# Mutating a minibinder against bacterial cysteine dioxygenase

The starting design was a 63-residue minibinder that met its target, a bacterial cysteine dioxygenase, mainly through three strands.

Target sequence: MEVAESITSLNVLIERLEESDPADFPSILKQMDIDPSDFDKFKTWKEDDYTRNCIVRSKNFELILLCWNQGNKTPIHSHDGQKCWVYQVEGIVDEVRYQKDENENLAVVHKQSLSPGSLTYMDDRMGYHTLENHSNGRASTLHLYMLPIEHCEYFCEEEGDFKEKKLTYDTQSGH

Starting binder sequence: RRGNRMYKLVFFVAPFYGDEVSVSLMDKDLDTGIEYRLKSIFVPANEKDIEEAKEKLIEWAKQ

This is the structural model for those sequences.
């Protein structure tokens, strides 16, 4: 068992990621215990949808802050082959995980509530999920993609099938 | 136990990256099926390390 120092600020996290080989990102991310206030300058809010706020976009990784008003949610989606870690910054976001069953229907396989400090990982082995803020307050989550994500596959309820969606930022910082 | 709601402690094992998994002790709301994470340990993805992590989580919960 290895004892590692905590990373308690966003700037230090960014420095560590920029200095490191992508193979070391999981170890770095496990060290996070970042003060939620470090994210305040990146937060934006929409009433009818969550926001995607780019903190860093580089060749090796992308850090995005997602901000959730009450009721904001994603469709059921996958991550286009990308490796993604989600760190709960503030508030509560609920995750439901799905996999296709033997009849090609989406079946719920797990439900969990994510509280501040939680770190979860997703890639295509794990199927699909939704994220939703069912709480009475605002929430925010930090997402790291090992390479920038440009599209995702989502389930379109209107058509009853999966479609591809291009992902864009609501805001983007210089770094 | 909040009011009349029933909860059960369960384990949730999920891939983390490469050959690692997270092993989490969860408090599961039996009415909704929603699990609330209490504590996680990251270990190599094999039966021995996963079972050891579960034992550590049980000991943690007794404190």
């Amino acid at each position: 068992m290895e004892v590692a120092e905590s990373i308690t600020s966003l700037n230090v996290l960014i420095e560590r990621l920029e200095e490191s080989d992508p193979a070391d990102f999981p170890s770095i991310l496990k060290q996070m215990d970042i003060d939620p206030s470090d994210f305040d300058k990146f937060k934006t809010w929409k009433e009818d949808d969550y926001t995607r706020n780019c903190i860093v976009r580089s060749k090796n990784f992308e850090l995005i802050l997602l901000c959730w008003n009450q009721g904001n949610k994603t469709p059921i989606h996958s991550h286009d082959g990308q490796k993604c870690w989600v760190y709960q910054v503030e508030g509560i976001v609920d995750e439901v995980r799905y996999q296709k069953d033997e009849n090609e229907n989406l079946a719920v396989v797990h439900k969990q509530s994510l509280s501040p400090g939680s770190l979860t990982y997703m890639d295509d082995r794990m199927g699909y999920h939704t994220l939703e803020n069912h709480s009475n307050g605002r929430a925010s989550t930090l997402h790291l993609y090992m390479l920038p994500i440009e599209h995702c596959e989502y389930f379109c309820e209107e058509e009853g099938d999966f479609k591809e969606k291009k992902l864009t930022y609501d805001t983007q910082s210089g770094h | 136990r909040r009011g009349n709601r029933m909860y059960k402690l369960v384990f949730f094992v999920a891939p983390f990256y490469g050959d690692e998994v997270s092993v989490s002790l969860m408090d599961k709301d039996l009415d909704t099926g929603i699990e609330y994470r209490l504590k996680s340990i990251f270990v190599p993805a094999n039966e021995k390390d996963i079972e050891e992590a579960k034992e550590k989580l049980i000991e943690w919960a007794k404190q």

On the binder's first strand, Phe16 and Tyr17 lay against a largely hydrophobic patch around target Pro26, Trp85 and Tyr121. On the second, Glu20 formed a salt bridge with target Lys30. The third ran alongside a target strand, pairing with its backbone at Lys111 and Ser113.

All structures and binding effects described here were computed; none were measured. Each trial mutated the parent sequence, meaning the best design up to that point, so mutated positions always belong to the binder.

## Trial 1: Ile34Glu

Ile34, on the third strand, rested against target Lys111, Gln112 and Ser113. Benchmarked against the parent sequence, the Ile34Glu variant ranked lower for predicted binding. Glu34 found no lasting partner, and the binder shifted, making new contacts but losing hydrogen bonds to target His110 and Lys111. A carboxylate was probably a poor substitute for nonpolar packing here.

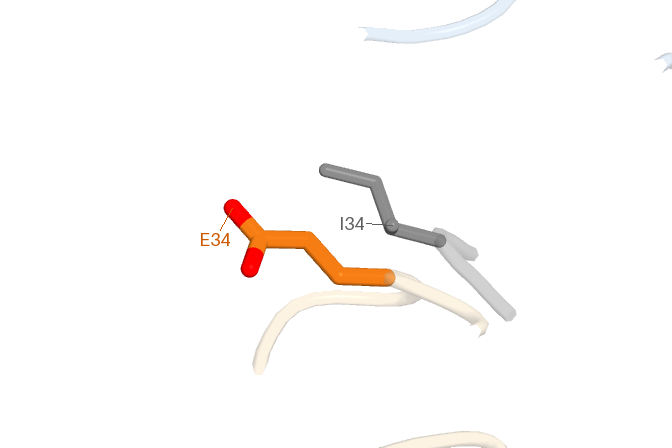
Ile34Glu with the old binder laid onto the new pose, old side chain gray and new one orange; target residues, otherwise blue, are too distant to be drawn. Only one of the repeated predictions is pictured each time, with dashes for its possible hydrogen bonds; the text counts only contacts that most of the models share.

## Trial 2: Pro15Tyr

Pro15, on the first strand, touched target Met126. Pro15Tyr rendered the modelled binder far less sticky toward the target. The variant could not be placed reliably, so contacts offer no explanation, though proline's rigid ring may have helped position the neighbouring aromatic residues.

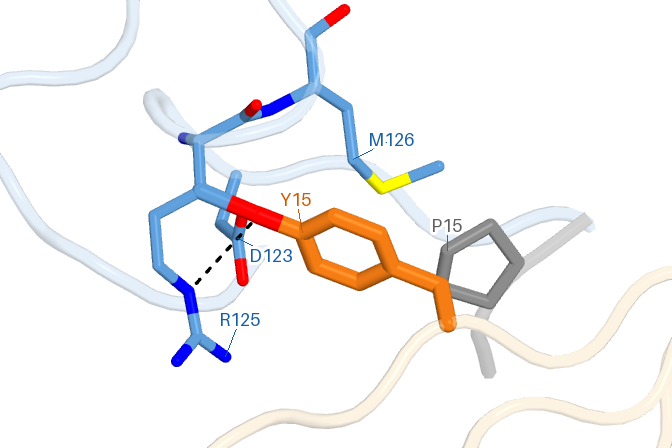
Pro15Tyr with target Asp123, Arg125 and Met126.

## Trial 3: Phe16Asn, Glu20Ser and Glu35Arg

Phe16 sat in the hydrophobic patch, Glu20 paired with target Lys30, and Glu35 hydrogen-bonded to target His110. The predicted effect of Phe16Asn, Glu20Ser and Glu35Arg together was to reduce binding greatly. No dependable pose emerged. Removing an aromatic ring and both acidic groups was plausibly costly, but their shares cannot be separated.

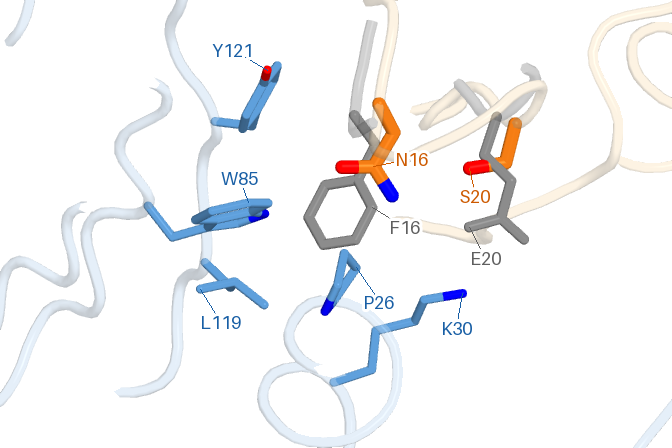
Phe16Asn and Glu20Ser laid onto the earlier pose, with target Pro26, Lys30, Trp85, Leu119 and Tyr121.

## Trial 4: Ile34Trp

Ile34Trp enlarged the side chain lying along target Lys111 to Ser113. With it, the binder was expected to bind about as tightly as before. The indole reached target Asp94, Val96 and His134 and kept Lys111 and Gln112, but left Ser113. The site apparently had room for a large ring without rewarding it, and the parent sequence stayed.

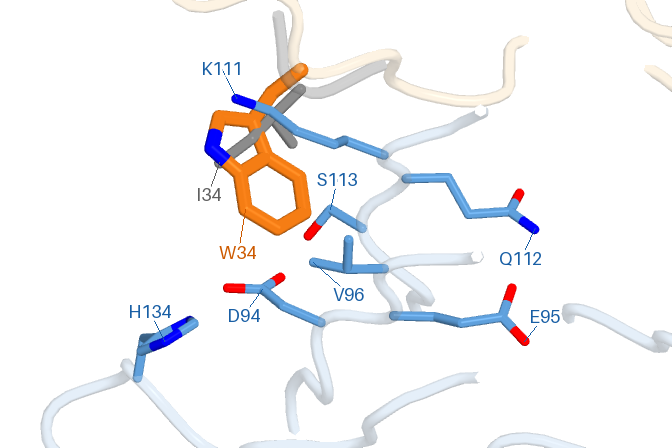
Ile34Trp with nearby target residues, including Asp94, Val96, Lys111, Gln112 and His134.

## Trial 5: Glu20Pro, Ile34Met and Phe42Leu

Binder Glu20 and Phe42 both met target Lys30, while Ile34 lay on the target strand. Judged against the parent sequence, the modelled hold of the Glu20Pro, Ile34Met and Phe42Leu variant was far looser. Its placement was uncertain. Proline removed the salt-bridging group and may have distorted the second strand, but was not tested alone.

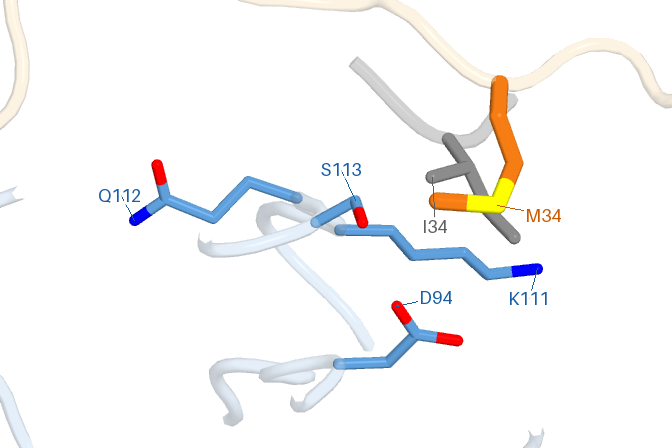
Ile34Met laid onto the earlier pose, with target Asp94, Lys111, Gln112 and Ser113.

## Trial 6: Ile34Ser

Ile34Ser put a small polar residue where isoleucine had covered target Lys111 to Ser113. It weakened predicted binding. Ser34 made no stable contact, and binder Thr32 and Glu35 lost their backbone hydrogen bonds to target Lys111. Taken with the glutamate and tryptophan results, this suggests that nonpolar bulk here steadied the strand pairing.

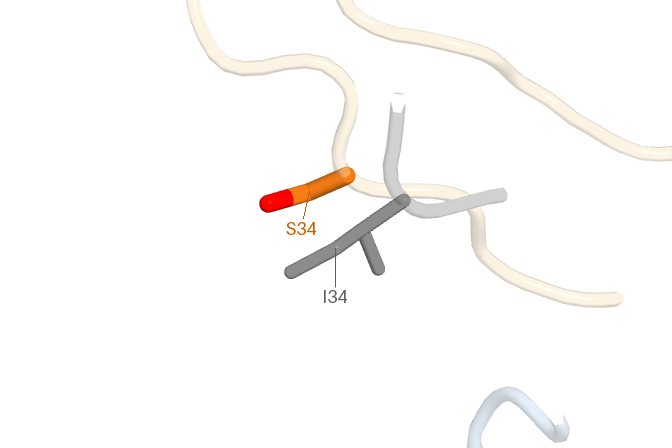
Ile34Ser with the old binder laid onto the new pose and no target residue near enough to draw.

## Trial 7: Phe12Ile

Phe12, on the first strand, leaned on target His110. Compared with the parent sequence, the Phe12Ile variant ranked lower for computed binding. No trustworthy arrangement was found for the complex. A flat aromatic ring may suit the histidine better than a branched aliphatic chain does.

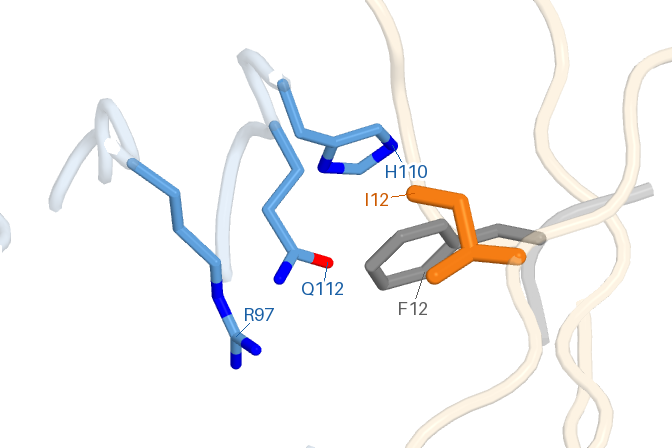
Phe12Ile laid onto the earlier pose, with target Arg97, His110 and Gln112.

## Trial 8: Phe12Lys, Phe16Met and Phe42His

These phenylalanines touched target His110, the hydrophobic patch and Lys30, respectively. What Phe12Lys, Phe16Met and Phe42His did to predicted binding was reduce it sharply. The binder had no well-defined position. Lost aromatic packing is a likely cause, although no single mutation can be blamed.

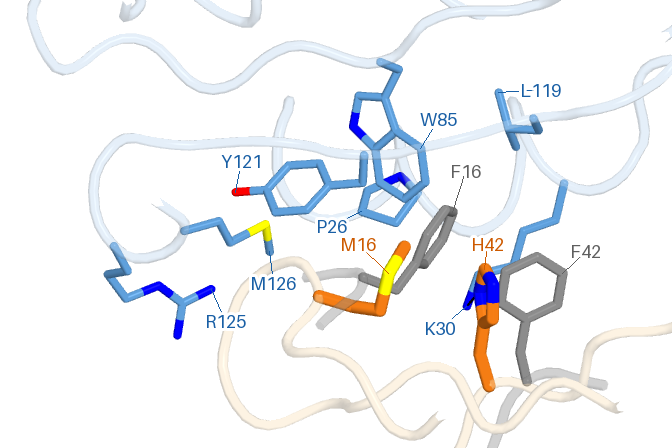
Phe16Met and Phe42His with target residues including Pro26, Lys30, Trp85, Leu119 and Tyr121.

## Trial 9: Glu35Asp

Glu35 hydrogen-bonded to target His110, while its backbone paired with target Lys111 and Ser113. With Glu35Asp, the binder was expected to bind about as tightly as the parent sequence, which was retained. Asp35 preserved these interactions and also touched target Gln112, so the shorter acid seemed able to do the same job.

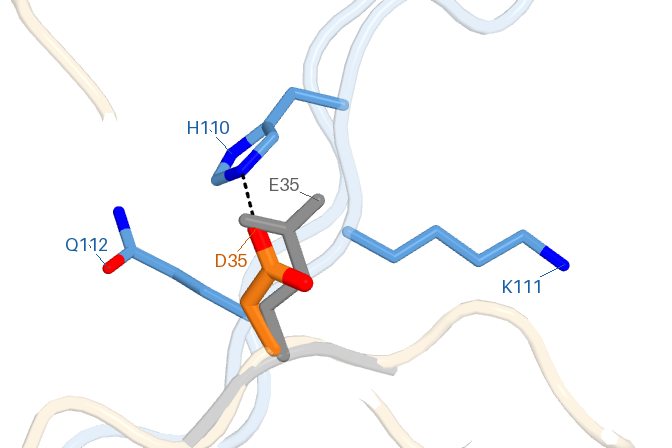
Glu35Asp with target His110, Lys111 and Gln112.

## Trial 10: Tyr17Val

Tyr17 spread across target Pro26, Lys83, Trp85, Tyr121 and Met146. Relative to the parent sequence, the Tyr17Val variant's predicted hold was looser. Valine still met target Pro26, Trp85 and Tyr121 but lost Lys83 and Met146, presumably being too short to span the patch.

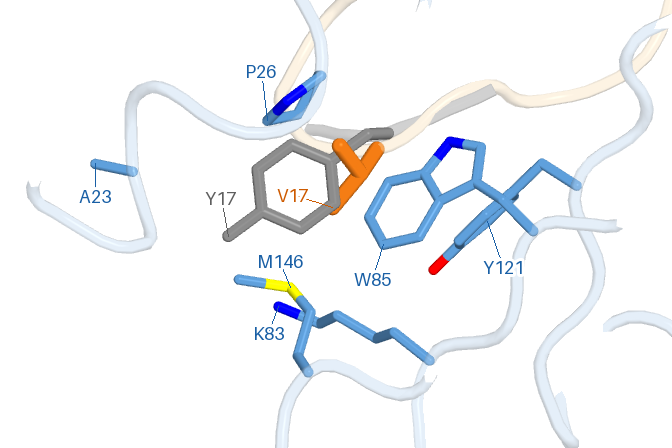
Tyr17Val with target Ala23, Pro26, Lys83, Trp85, Tyr121 and Met146.

## Trial 11: Glu35His

Glu35His replaced the acid that bonded to target His110 from within the paired strand. It had essentially no effect on predicted binding and was not kept. The binder adopted a different pose, with His35 touching target Ser115 and forming a backbone hydrogen bond to it. The tie therefore says little about histidine in the original arrangement.

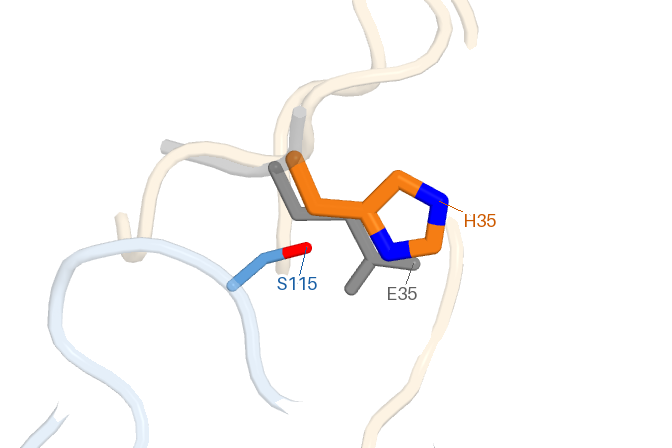
Glu35His with target Ser115, the old binder laid onto the new pose.

## Trial 12: Phe16Lys

Phe16 nestled among target Pro26, Lys30, Trp85, Leu119 and Tyr121. Phe16Lys made the binder far less sticky in the prediction, and no reliable pose was obtained. Lysine probably suited the site poorly because it brought a positive charge into nonpolar surroundings beside target Lys30.

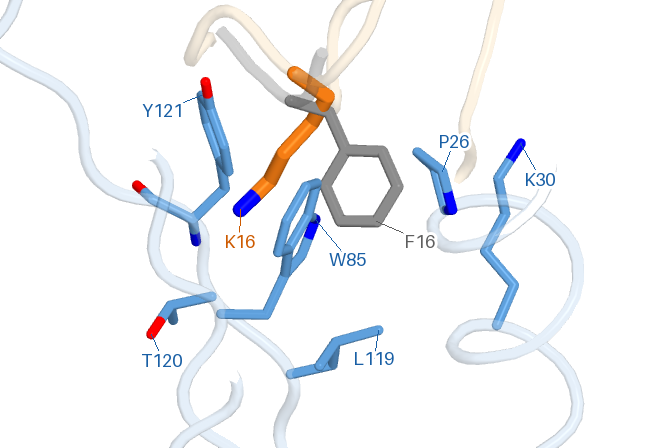
Phe16Lys laid onto the earlier pose, with target residues including Pro26, Lys30, Trp85 and Tyr121.

## Trial 13: Thr32Asp

Thr32, in the loop before the third strand, made a backbone hydrogen bond to target Lys111. Benchmarked against the parent sequence, the Thr32Asp variant ranked higher for predicted binding and took its place. Asp32 made the same bond, so the contacts do not explain the gain. Longer-range attraction to the lysine or a steadier loop might have contributed.

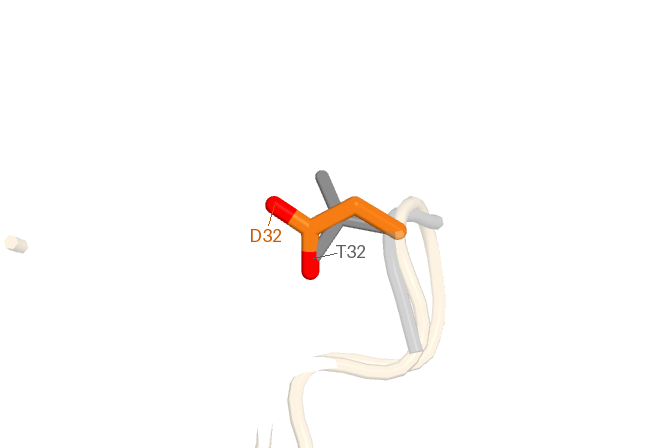
Thr32Asp, with no target residue close enough to be drawn.

## Trial 14: Phe16Tyr

Phe16Tyr added a hydroxyl to the ring lying among target Pro26, Lys30, Trp85, Leu119 and Tyr121. It improved predicted binding and joined Thr32Asp in the parent sequence. Tyr16 kept that packing except at Leu119, hydrogen-bonded to target Trp85 and the backbone of Pro26, and made a backbone hydrogen bond to target Arg125. Binder Arg37 also gained a bond to the backbone of target Leu119. The hydroxyl likely satisfied polar groups within the patch while the ring continued to fill it.

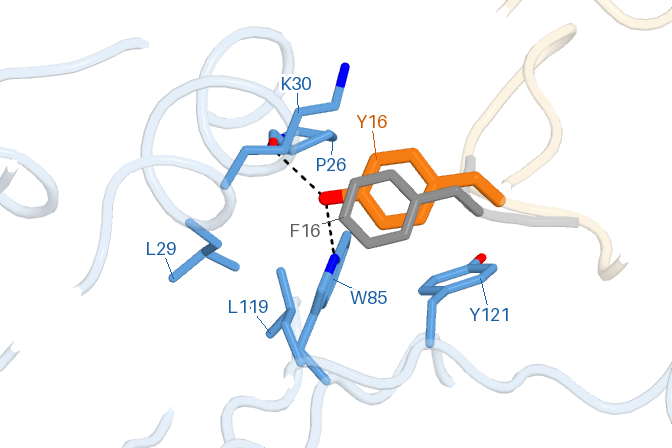
Phe16Tyr with target Pro26, Leu29, Lys30, Trp85, Leu119 and Tyr121.

## Trial 15: Tyr17Trp

Tyr17 still covered target Pro26, Lys83, Trp85, Tyr121 and Met146. Tyr17Trp rendered the modelled binder less sticky toward the target. The indole kept the other contacts but lost target Tyr121. Since valine had also fallen short, fit here seemed to depend on shape as well as size.

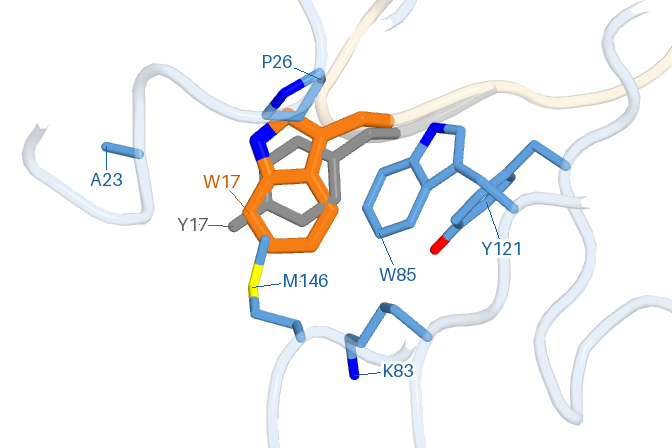
Tyr17Trp with target Ala23, Pro26, Lys83, Trp85, Tyr121 and Met146.

## Trial 16: Phe12Ile, Tyr17Leu and Arg37His

Phe12 touched target His110, Tyr17 lay across the patch, and Arg37 bonded to the backbone of target Leu119. The computed effect of Phe12Ile, Tyr17Leu and Arg37His was a large drop in binding. The pose was left unresolved. Phe12Ile had been unfavorable alone in an earlier parent sequence, and the other mutations may have added to that cost.

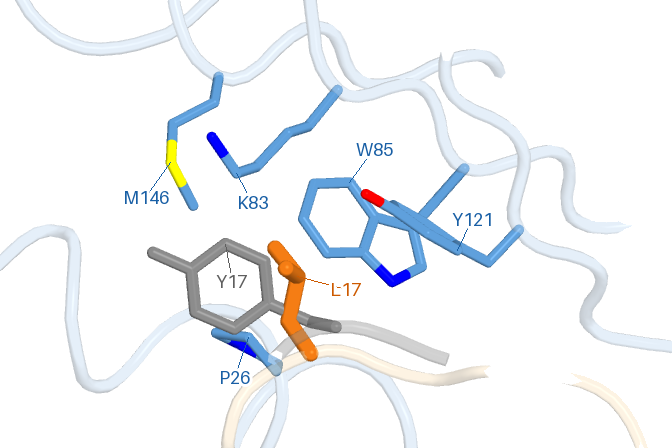
Tyr17Leu with target Pro26, Lys83, Trp85, Tyr121 and Met146.

## Trial 17: Tyr7Arg, Ala14Glu and Ile34Trp

Tyr7 and Ala14, on the first strand, had no consistent target contact, while Ile34 lay along target Lys111 to Ser113. With Tyr7Arg, Ala14Glu and Ile34Trp, the predicted hold was firmer than that of the parent sequence, and all three were carried forward.

Glu14 formed a salt bridge with target Arg97, Trp34 covered target Asp94, Val96, Lys111 and Gln112, and Arg7 found no regular partner. Binder Tyr36 gained contact with target Ile92 and Ser115, while binder Arg37 exchanged its bond to target Leu119 for backbone pairing with Ser113. Because Ile34Trp alone had earlier been neutral, the salt bridge is a plausible contributor, but no variant isolated it.

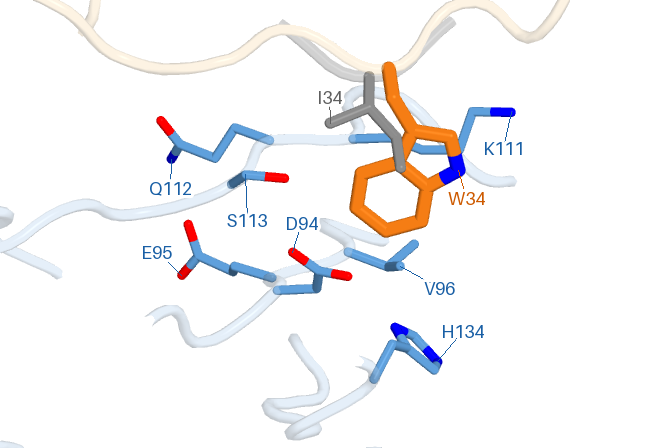
Ile34Trp with target residues including Asp94, Val96, Lys111 and Gln112.

## Trial 18: Phe12Tyr

Phe12Tyr added a hydroxyl to the ring beside target His110. With it, the binder was expected to bind about as tightly, and the parent sequence was unchanged. Tyr12 rested on the same histidine without a new hydrogen bond, suggesting that the ring was what mattered.

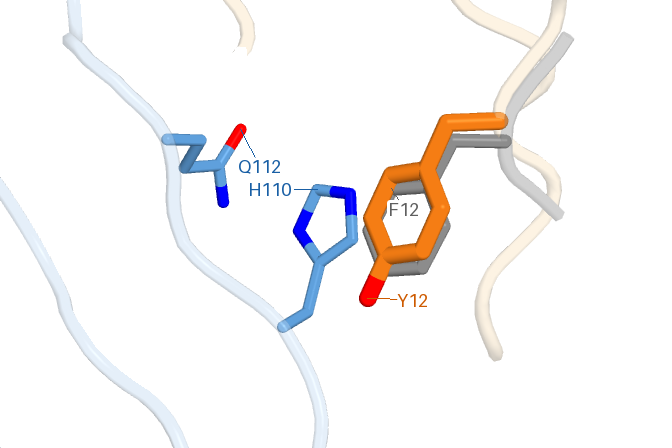
Phe12Tyr with target His110 and Gln112.

## Trial 19: Glu35Met

Glu35Met removed the carboxylate that hydrogen-bonded to target His110. It weakened predicted binding. Met35 still touched the histidine and kept the backbone pairing, but that hydrogen bond disappeared, as did binder Tyr16's backbone bond to target Arg125. Given that aspartate was tolerated, this pose probably benefited from a polar partner for the histidine.

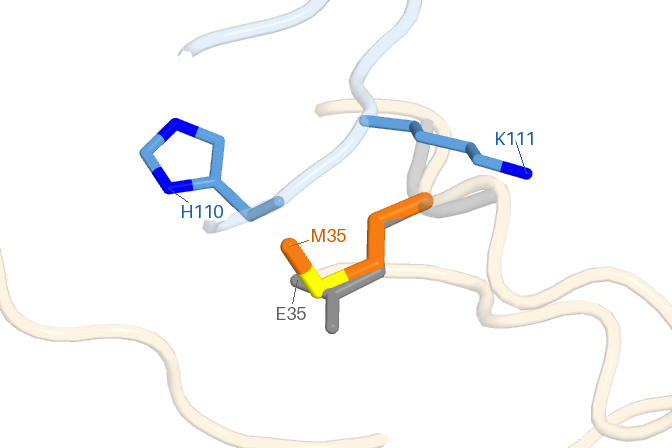
Glu35Met with target His110 and Lys111.

## The final design and what the target favors

The best design came from trial 17 and carried Tyr7Arg, Ala14Glu, Phe16Tyr, Thr32Asp and Ile34Trp. It ranked far above the start for predicted binding, and its interface was modelled with confidence.

Final binder sequence: RRGNRMRKLVFFVEPYYGDEVSVSLMDKDLDDGWEYRLKSIFVPANEKDIEEAKEKLIEWAKQ

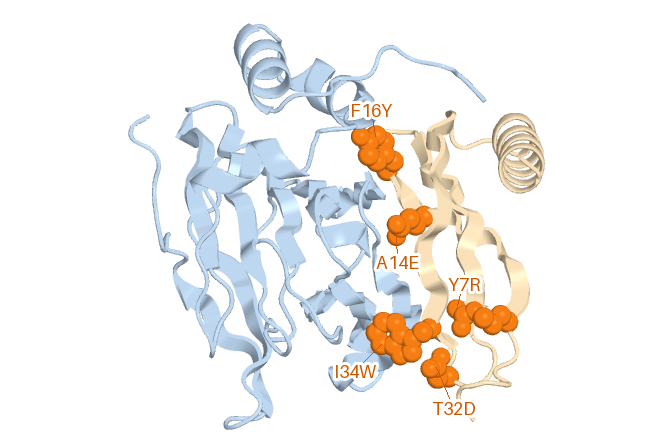
The whole final complex, with the target pale blue, the binder pale orange and side chains that differ from the start as orange spheres.

The predictions favored aromatic residues on the target patch around Pro26, Trp85 and Tyr121. Tyrosine did best of those tried at binder position 16, where it added hydrogen bonds to packing, and at position 17, where it outdid both a smaller and a larger residue. Nearby, they favored proline at 15 and phenylalanine or tyrosine at 12.

They also favored backbone pairing with target Lys111 to Ser113, supported by isoleucine or tryptophan at binder position 34 and, in this pose, an acid at 35 facing target His110. Aspartate at 32 helped for unclear reasons, and glutamate at 14, opposite target Arg97, was promising but tested only in combination.

The changes to avoid, by these predictions, were lysine at 16, tyrosine at 15, isoleucine at 12, glutamate or serine at 34, and methionine at 35. Every trial that replaced several existing interface residues at once fared far worse, which left the individual importance of binder Glu20, Arg37 and Phe42 unsettled.